The target was an Enoyl-CoA hydratase/isomerase family protein; the stretch modelled may be only one domain of it.

Target sequence: MKQTSSSRVSRELQGHVLLLGLDRVAKRNAFDLDLLNELSLAYGEFDRNEEARVAVVFGHGDHFTAGLDLINVAHTMAQGWQPPLGGCDPWGVFAGPRVSKPVIVAAQGYCLTIGIELMLAADINLCASNTRFAQMEVQRGIFPFGGATLRLHQIAGWGNAMRWLLTGDEFDAHEALRLGLVQEVMASEDLLPRALALANRIASQAPLGVQATLISARQARDEGETAAAAGLPVLVEKLLNSEDAKEGVRAMLEKRPGVFKGL

The binder was a nanobody of 120 residues, numbered sequentially along the chain shown rather than by an antibody scheme.

Starting design: DVQLVESGGGLVQAGGSLGLSCAASGTIFSTPDMGWYRQAPGKQREMVATSRFDDRTDYADSAKGRFTISRDNAKNTVYLQMNSLKPEDTAVYYCNYNGITFGGDEENYWGQGTQVTVSS

Computed backbone of the complex, before any changes:
């Protein structure tokens, strides 16, 4: 679908993978209010679209994002930004629902502040070898409020997280890999092809199984192992009675790939 | 704001060497692109060497093999080592800084310039 000149997010469905592109290239994809709202609406559209099984979020141009366009959004952020009606919360720390399906983030060039926090909210992260990261808010008299204080230490350990959060220093793709912020690093020209390959790999699996895996894993992370374990029997019953579970067994016996419909 | 301080220019005999440096100070949000340009009398300013934020370098054809750009990001300083200097390298050499601010705007700054004179 062709975007208007005022659009901040491009959208393209390729099979079962929805590509969401940050598209404010003249400002290095810095998040103004329009970009915040449009990404939130795009996440909501993704969550409702039964043909879209996985989203890949990327940035047009040389950079993923230069962070918040604070001049544009300062008042709204101080009042408590929330997704518009029909949107989801891409960061999962503002008032709004989270998507129920997997999100891959693919970053190149600058990935600053709210961009790192978008990765921390996503399920799998890739970056180009030229990617530079900084959670630099303390250098400007504020702090990261998009999830970095909540999540970075869970992934990287306390000392690794504080080393970057308390200084605001820039770090590269190699350090991002070491921290566990990203799972793969590659040359810039390979980034989007690799993100699509991984997304297609997920999209070829049973959608109900993928979604149940996310539900269970998120509950364990957010509410603890005991609460998540208590939820397993309901998920097991739902999945074992699904049409896709029957297709999975049949495909295995027939030595062919399963063809899953999300039923 | 960013300020640039250039040093290292001077008079040198043909075949000689000079090292230029340019230190950036002030509010620096992220690693910038930095580089060296020059302007000879009666000519337009031309690129000599650039170092991108991710350390990729590019050189003018007239500089390749003789000049080397390098940088120290901890000091926000870029260097130009000039070897095998020729009289046609005589020019005012300018440091350029191109970075982004918090919020994605571009900042572009130039130094005052430093004179390089190569005598035959």
């Amino acid at each position: 679908m062709k975007q208007t000149s005022s659009s901040r997010v491009s959208r393209e469905l390729q099979g079962h993978v929805l590509l969401l592109g940050l598209d404010r290239v003249a400002k290095r994809n810095a998040f103004d209010l329009d970009l915040l709202n449009e990404l939130s609406l795009a996440y909501g559209e993704f969550d409702r679209n039964e043909e879209a099984r996985v989203a890949v979020v990327f940035g047009h141009g040389d950079h993923f994002t230069a962070g918040l366009d604070l001049i544009n959004v300062a008042h709204t952020m101080a009042q408590g930004w929330q997704p518009p009606l029909g949107g989801c919360d891409p960061w999962g720390v503002f008032a709004g629902p989270r998507v129920s399906k997997p999100v891959i983030v693919a970053a190149q060039g600058y990935c600053l502040t709210i961009g790192i926090e978008l990765m921390l909210a996503a399920d799998i992260n890739l970056c180009a070898s030229n990617t530079r990261f900084a959670q630099m808010e303390v250098q400007r008299g504020i702090f990261p409020f998009g999830g970095a204080t909540l999540r970075l230490h869970q992934i990287a350990g306390w000392g690794n997280a504080m080393r970057w959060l308390l200084t605001g220093d820039e770090f590269d793709a190699h350090e991002a890999l070491r921290l566990g912020l990203v799972q793969e690093v590659m040359a810039s020209e390979d980034l989007l092809p690799r993100a699509l390959a991984l997304a297609n790999r997920i999209a070829s699996q049973a959608p109900l199984g993928v979604q149940a895996t996310l539900i269970s894993a998120r509950q364990a992370r957010d509410e603890g192992e005991t609460a998540a374990a208590a939820g397993l029997p309901v998920l097991v019953e739902k999945l074992l009675n699904s049409e896709d579970a029957k297709e999975g067994v049949r495909a295995m016996l027939e030595k062919r790939p399963g063809v899953f419909k999300g039923l | 704001d960013v300020q640039l301080v250039e040093s290292g220019g001077g008079l040198v005999q043909a075949g000689g060497s000079l090292g230029l440096s340019c230190a950036a100070s002030g509010t620096i949000f992220s690693t910038p692109d930095m580089g060296w340009y020059r302007q000879a009398p009666g000519k337009q300013r031309e690129m000599v060497a650039t170092s991108r934020f991710d350390d990729r370098t590019d050189y003018a054809d007239s500089a390749k093999g003789r000049f080397t750009i390098s940088r120290d990001n901890a000091k926000n300083t870029v260097y130009l080592q000039m070897n095998s200097l020729k009289p046609e390298d005589t020019a005012v050499y300018y440091c350029n800084y191109n970075g982004i601010t918090f919020g994605g705007d571009e900042e572009n700054y130039w130094g005052q310039g430093t004179q390089v004179t190569v005598s035959s």

Every structure here was modelled, and every outcome came from predicted interface scores, not from measured affinities. Whether any of these designs really binds was unknown.

The starting design sat on the target with all three CDR loops. In CDR1, Phe29 lay against target Arg140, Ser30 against Tyr110, and Thr31 hydrogen-bonded to Tyr110 and Glu170. In CDR2, Phe53 covered His63, Gly109, Tyr110 and Arg132, while Asp54 hydrogen-bonded to Asn130. In CDR3, Ile100 rested on Arg28 and Tyr110, and Phe102 on Leu70 and Met136. The backbone of Gly104 hydrogen-bonded to Arg28, and Asp105 and Glu106 formed salt bridges with Lys27 and Arg28. This design was the first incumbent.

The first candidate carried two CDR2 mutations, p.Asp54Asn and p.Asp55Tyr. Asp54 held the hydrogen bond to target Asn130, and its neighbour Asp55 only grazed Arg132. The double variant bound the target far worse, probably, and the incumbent stayed. Neither new side chain could be placed with confidence, so there were no new contacts to read. The pair removed two negative charges close to Arg132, which may have hurt, but the two mutations were not separated.

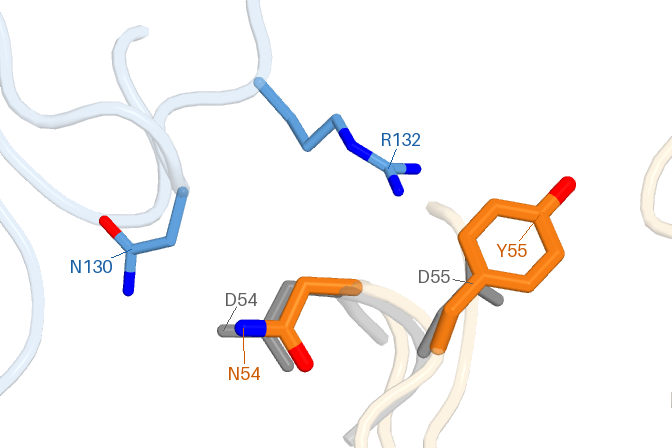
Close-up of p.Asp54Asn and p.Asp55Tyr laid onto the earlier design's pose, with the old side chains gray, the new ones orange, and target residues Asn130 and Arg132 blue. In every panel, a dashed line is a polar contact in that particular model; a bond that most other predictions lack is treated as absent in the text.

The next candidate changed CDR3 with p.Phe102Asp and p.Asp105Glu. Phe102 had been lying on target Leu70 and Met136, and Asp105 had been paired with Lys27. The two mutations, applied to this binder, were predicted to yield a tighter binder of the target, and the variant became the incumbent. Asp102 kept touching Met136 and formed a salt bridge with Arg140; Glu105 kept the salt bridge with Lys27. An acid facing Arg140 is a sensible charge match, though the gain belonged to the pair and could not be assigned to either mutation.

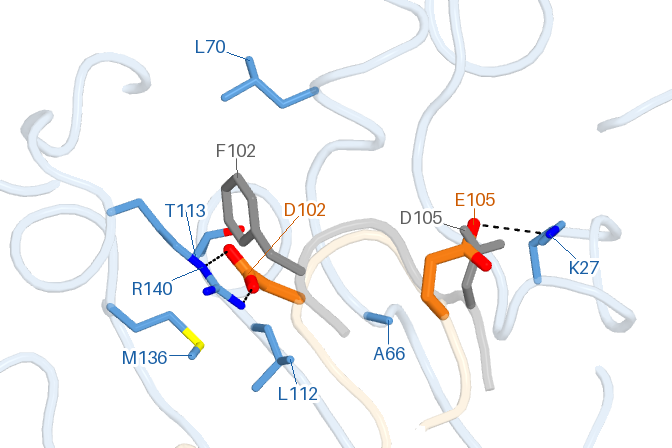
Close-up of p.Phe102Asp and p.Asp105Glu, with target residues including Lys27, Leu70, Met136 and Arg140.

From that incumbent, a candidate combined p.Phe53Tyr in CDR2 with p.Asp102Arg in CDR3. Phe53 covered target His63, Gly109, Tyr110 and Arg132; Asp102 held its salt bridge with Arg140. Seemingly, the variant's affinity for the target, compared with that of the incumbent, was much lower, and the incumbent stayed. The model was unsure where either new side chain went. Arg102 would have put a positive charge near Arg140, a likely source of repulsion, but the share owed to Tyr53 remained unknown.

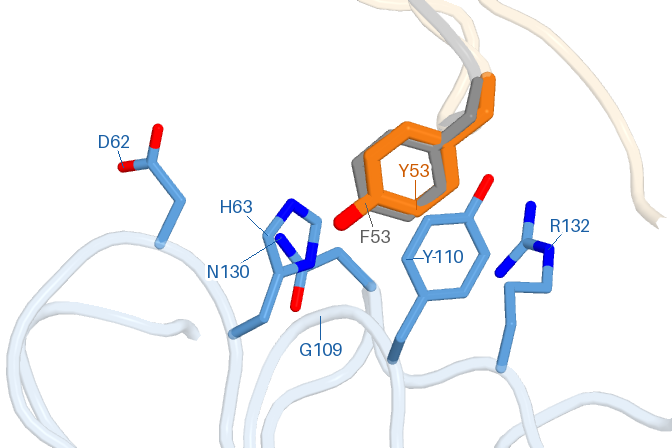
Close-up of p.Phe53Tyr laid onto the earlier design's pose, with target residues including His63, Gly109, Tyr110 and Arg132.

Three mutations came together in the next candidate: p.Phe29Ile in CDR1, and p.Thr101Asp and p.Gly104Ile in CDR3. Phe29 lay on target Met136 and Arg140, Thr101 brushed Ala66 and Arg140, and the backbone of Gly104 hydrogen-bonded to Arg28. With all three installed, the binder was expected to prove a far inferior binder, and the incumbent was kept. Ile29 reached only Met136, Asp101 merely grazed Arg140, and Ile104 had no steady contact. The Glu105 salt bridge with Lys27 disappeared too. Ile29 offers less surface than the lost ring, which may have contributed, but the trio could not be untangled.

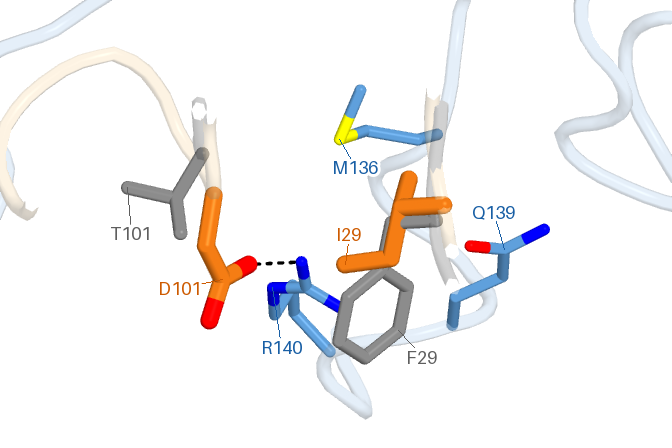
Close-up of p.Phe29Ile and p.Thr101Asp, with target residues Met136, Gln139 and Arg140.

Another triple candidate followed: p.Ser30Ile and p.Thr31Asn in CDR1, with p.Ile100Phe in CDR3. Ser30 touched target Tyr110, Thr31 hydrogen-bonded to Tyr110 and Glu170, and Ile100 rested on Arg28, His63 and Tyr110. Against the target, the three made for a better binder, by prediction, and they were carried forward. Phe100 kept its old neighbours and added Ala66 and Leu112. Ile30 stayed on Tyr110, and Asn31 kept hydrogen bonds to Tyr110 and Glu170. Elsewhere, Asp55 gained a salt bridge with Arg132, while Glu106 lost its own with Arg28. The larger aromatic ring at 100 probably covered more of the surface, although the credit was still shared among three mutations.

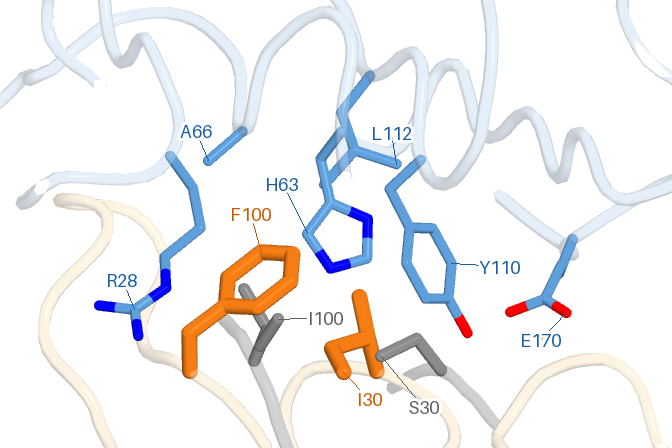
Close-up of p.Ile100Phe and p.Ser30Ile, with target residues including Arg28, His63, Ala66, Tyr110 and Leu112.

The next candidate carried a single CDR3 mutation, p.Gly104Glu. Gly104 had no side chain to offer, but its backbone hydrogen-bonded to target Arg28. As a result of the mutation, predicted affinity decreased sharply, and the incumbent stayed. Glu104 had no reliable placement. Its negative charge might have been expected to suit nearby Lys27 and Arg28, so the likelier problem was size: this spot seemed to have little room for a side chain.

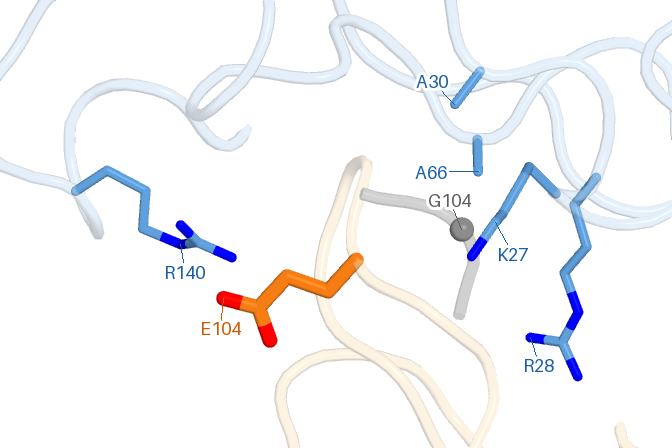
Close-up of p.Gly104Glu, with target residues including Lys27, Arg28, Ala30 and Ala66.

Position 100 was then changed alone, with p.Phe100Leu. Phe100 lay across target Arg28, His63, Ala66, Tyr110 and Leu112. The variant bound the target worse, probably, and Phe100 was retained. Leu100 still met Arg28, His63 and Tyr110, but not Ala66 or Leu112, and Phe29 also came away from Leu112. The smaller, non-aromatic side chain presumably covered too little of this patch.

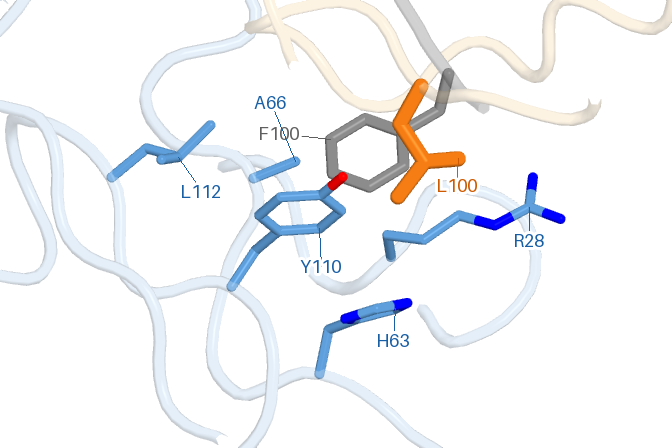
Close-up of p.Phe100Leu, with target residues Arg28, His63, Ala66, Tyr110 and Leu112.

The following candidate joined p.Phe100Leu to p.Asp102Leu and p.Gly103Ser, all in CDR3. Phe100 covered the same patch as before, Asp102 held its salt bridge with target Arg140, and Gly103 lightly touched Arg24, Lys27, Ala30 and Asp69. The three mutations, applied to this binder, were predicted to yield a much looser binder, and the incumbent stayed. Leu100 kept only Arg28 and Tyr110. Leu102 still lay on Arg140 but had no charge to pair with it, and Ser103 settled on Asp69 and Ile71. The Gly104 hydrogen bond to Arg28 was lost. The smaller residue at 100 probably accounted for part of the drop; the rest could not be divided between 102 and 103.

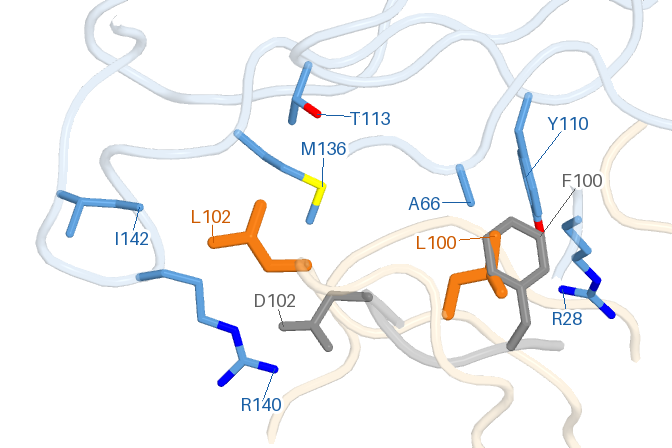
Close-up of p.Phe100Leu and p.Asp102Leu, with target residues including Arg28, Ala66, Tyr110 and Arg140.

Next came p.Ile30Thr in CDR1 with p.Gly103Ile and p.Gly104Pro in CDR3. Ile30 lay on target Tyr110, Gly103 made only light contacts, and the backbone of Gly104 held Arg28. Seemingly, the triple variant's affinity for the target, compared with that of the incumbent, was far lower, so nothing was carried forward. Thr30 stayed on Tyr110, Ile103 found Leu70, and Pro104 found Ala30 and Asp69. Meanwhile Asn31 lost its hydrogen bond to Glu170 and Phe53 its contact with Arg132. Added bulk at the two glycines may have disturbed the fit, but the mutations were not isolated here.

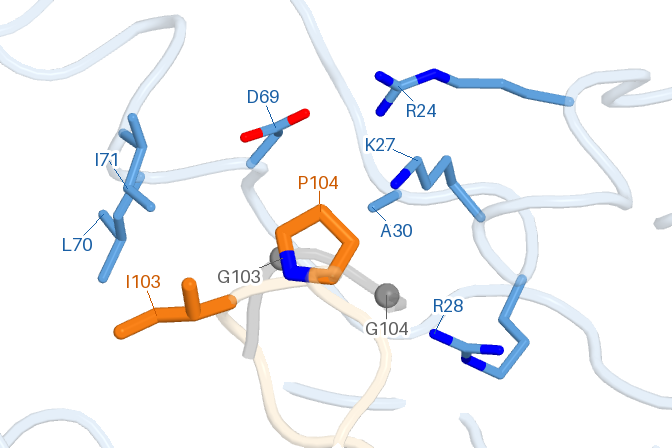
Close-up of p.Gly104Pro and p.Gly103Ile, with target residues including Lys27, Ala30, Asp69 and Leu70.

A double CDR3 candidate then paired p.Phe100Asp with p.Gly104Glu. Phe100 again covered the patch from target Arg28 to Leu112, and Gly104 again offered its backbone to Arg28. With both installed, the binder was expected to prove a far inferior binder, and the incumbent stood. Neither acid was confidently positioned. Glu104 alone had already been predicted far worse, so it could explain much of this result. Asp100, small and charged, was also a poor substitute for an aromatic ring, but its separate cost was not shown.

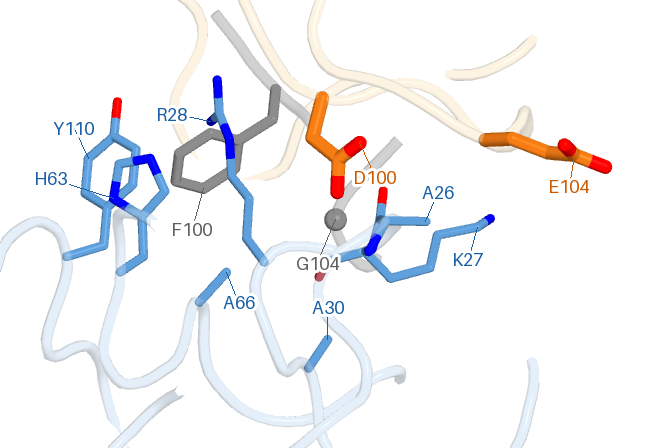
Close-up of p.Phe100Asp and p.Gly104Glu, with target residues including Arg28, His63, Ala66 and Tyr110.

The next candidate was p.Asp102Gly alone. Asp102 lay on target Arg140 and held a salt bridge with it. Against the target, the mutation made for a binder predicted to be about unchanged, and the incumbent was kept. Gly102 only skimmed Ala66, Leu68 and Arg140. The Arg140 salt bridge therefore seemed to add little in this setting, perhaps because an exposed charge pair gains little over water.

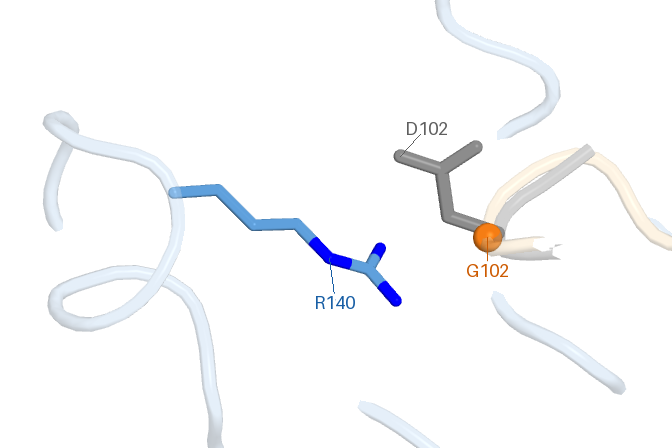
Close-up of p.Asp102Gly, with target residue Arg140.

A candidate with p.Asn98Asp, near the start of CDR3, followed. Asn98 had no steady contact with the target. As a result of the mutation, predicted affinity increased, and the variant became the incumbent. Asp98 did not touch the target either. Around it, Ile30 gained target Leu112 and Met136, and Asp102 regained Met136, while the Asp55 salt bridge with Arg132 and the Gly104 hydrogen bond to Arg28 were lost. These mixed shifts did not explain the gain.

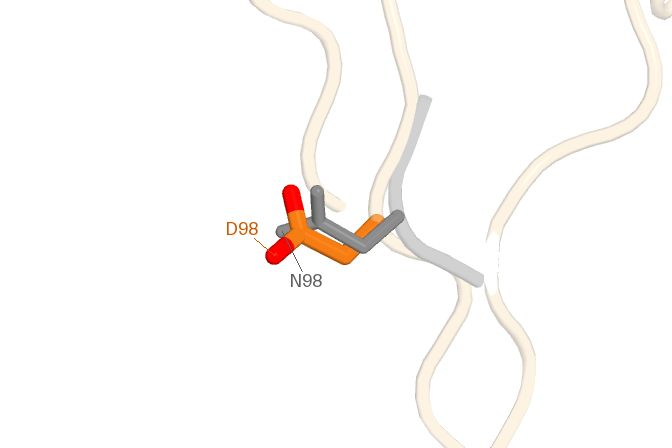
Close-up of p.Asn98Asp, with no target residue close enough to be drawn.

The next triple candidate took p.Phe29Ile in CDR1, p.Phe53Thr in CDR2 and p.Gly104Glu in CDR3. Phe29 lay on target Gln139 and Arg140, Phe53 on His63, Gly109, Tyr110 and Arg132, and Gly104 now made only light contacts around Arg28. The variant bound the target far worse, probably, and the incumbent stayed. None of the three new side chains had a trustworthy position. Two aromatic rings were lost and a side chain was again forced in at 104, the last already predicted to be costly by itself.

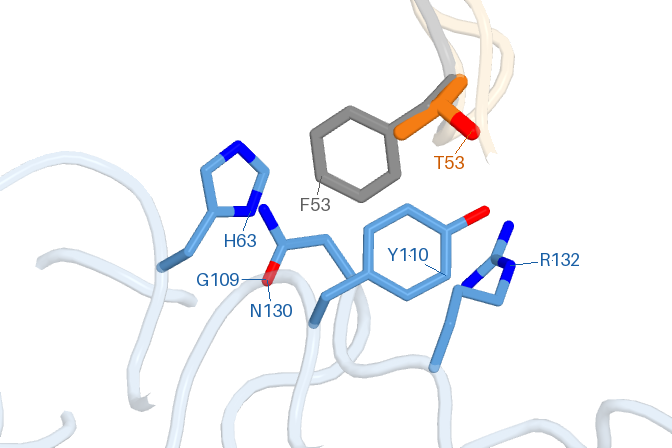
Close-up of p.Phe53Thr laid onto the earlier design's pose, with target residues including His63, Gly109, Tyr110 and Arg132.

Position 53 was then tested alone with p.Phe53Leu. Phe53 still covered target His63, Gly109, Tyr110 and Arg132. The mutation, applied to this binder, was predicted to yield a far looser binder, and Phe53 was kept. Leu53 held Gly109 and Tyr110 but lost His63 and Arg132. Nearby, the Arg52 salt bridge with Asp62 and the Asp54 hydrogen bond to Asn130 also went. Leucine stayed greasy, so the missing size and aromatic face were the likely fault.

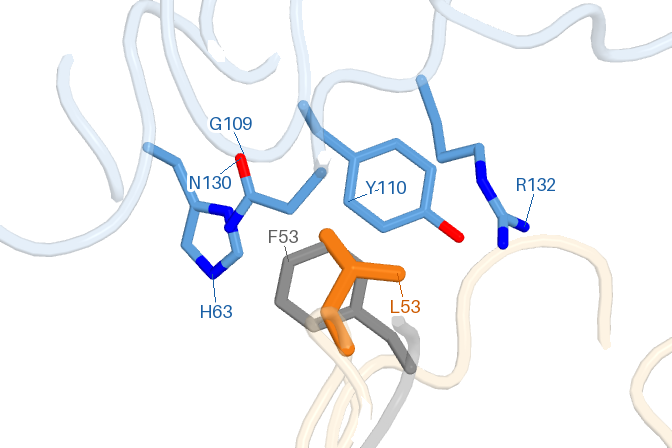
Close-up of p.Phe53Leu, with target residues including His63, Gly109, Tyr110 and Arg132.

Another candidate was p.Glu105Asp in CDR3. Glu105 held a salt bridge with target Lys27. Seemingly, the variant's affinity for the target, compared with that of the incumbent, was about the same, and the incumbent was kept. Asp105 preserved the salt bridge, so the negative charge probably mattered more than the side chain's length.

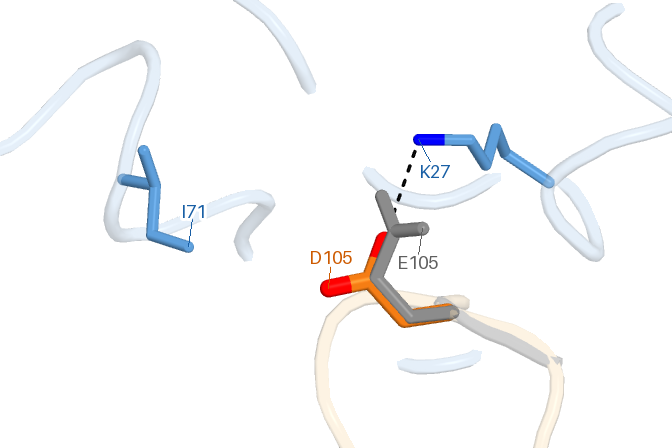
Close-up of p.Glu105Asp, with target residues Lys27 and Ile71.

That closed the series, leaving the p.Asn98Asp variant as the overall best. Relative to the start it carried Ile30, Asn31, Asp98, Phe100, Asp102 and Glu105, and it was predicted to bind far better than the starting design.

Final design: DVQLVESGGGLVQAGGSLGLSCAASGTIFINPDMGWYRQAPGKQREMVATSRFDDRTDYADSAKGRFTISRDNAKNTVYLQMNSLKPEDTAVYYCNYDGFTDGGEEENYWGQGTQVTVSS

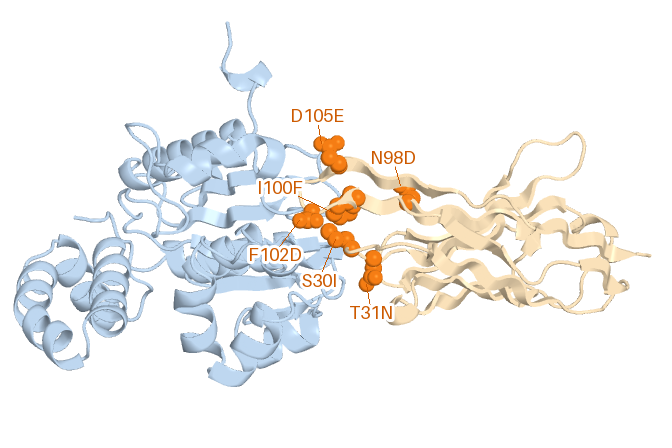
The whole final complex, with the target pale blue, the binder pale orange, and the side chains that differ from the start shown as orange spheres.

The predictions favored a binder that set large aromatic side chains on the patch around target His63 and Tyr110. Phe53 was the clearest case, since leucine alone was far worse; tyrosine and threonine also failed there, but only in company. Phe100 was next, with leucine alone plainly worse. Phe29 was best left in place, though its replacement by isoleucine was never isolated.

Position 104 favored glycine: glutamate alone was far worse, and isoleucine and proline appeared only in failed combinations. Position 105 wanted an acid for Lys27, with aspartate and glutamate about equal. Position 102 tolerated aspartate or glycine; arginine, facing Arg140, looked risky but was not tested alone. Asp54 and Asp55 were safer kept, with their separate roles unresolved. Ile30 and Asn31 came in alongside Phe100, so their own value stayed uncertain, and the benefit of Asp98 remained unexplained. What the predictions warned against most was shrinking the rings at 53 and 100, or adding a side chain at 104.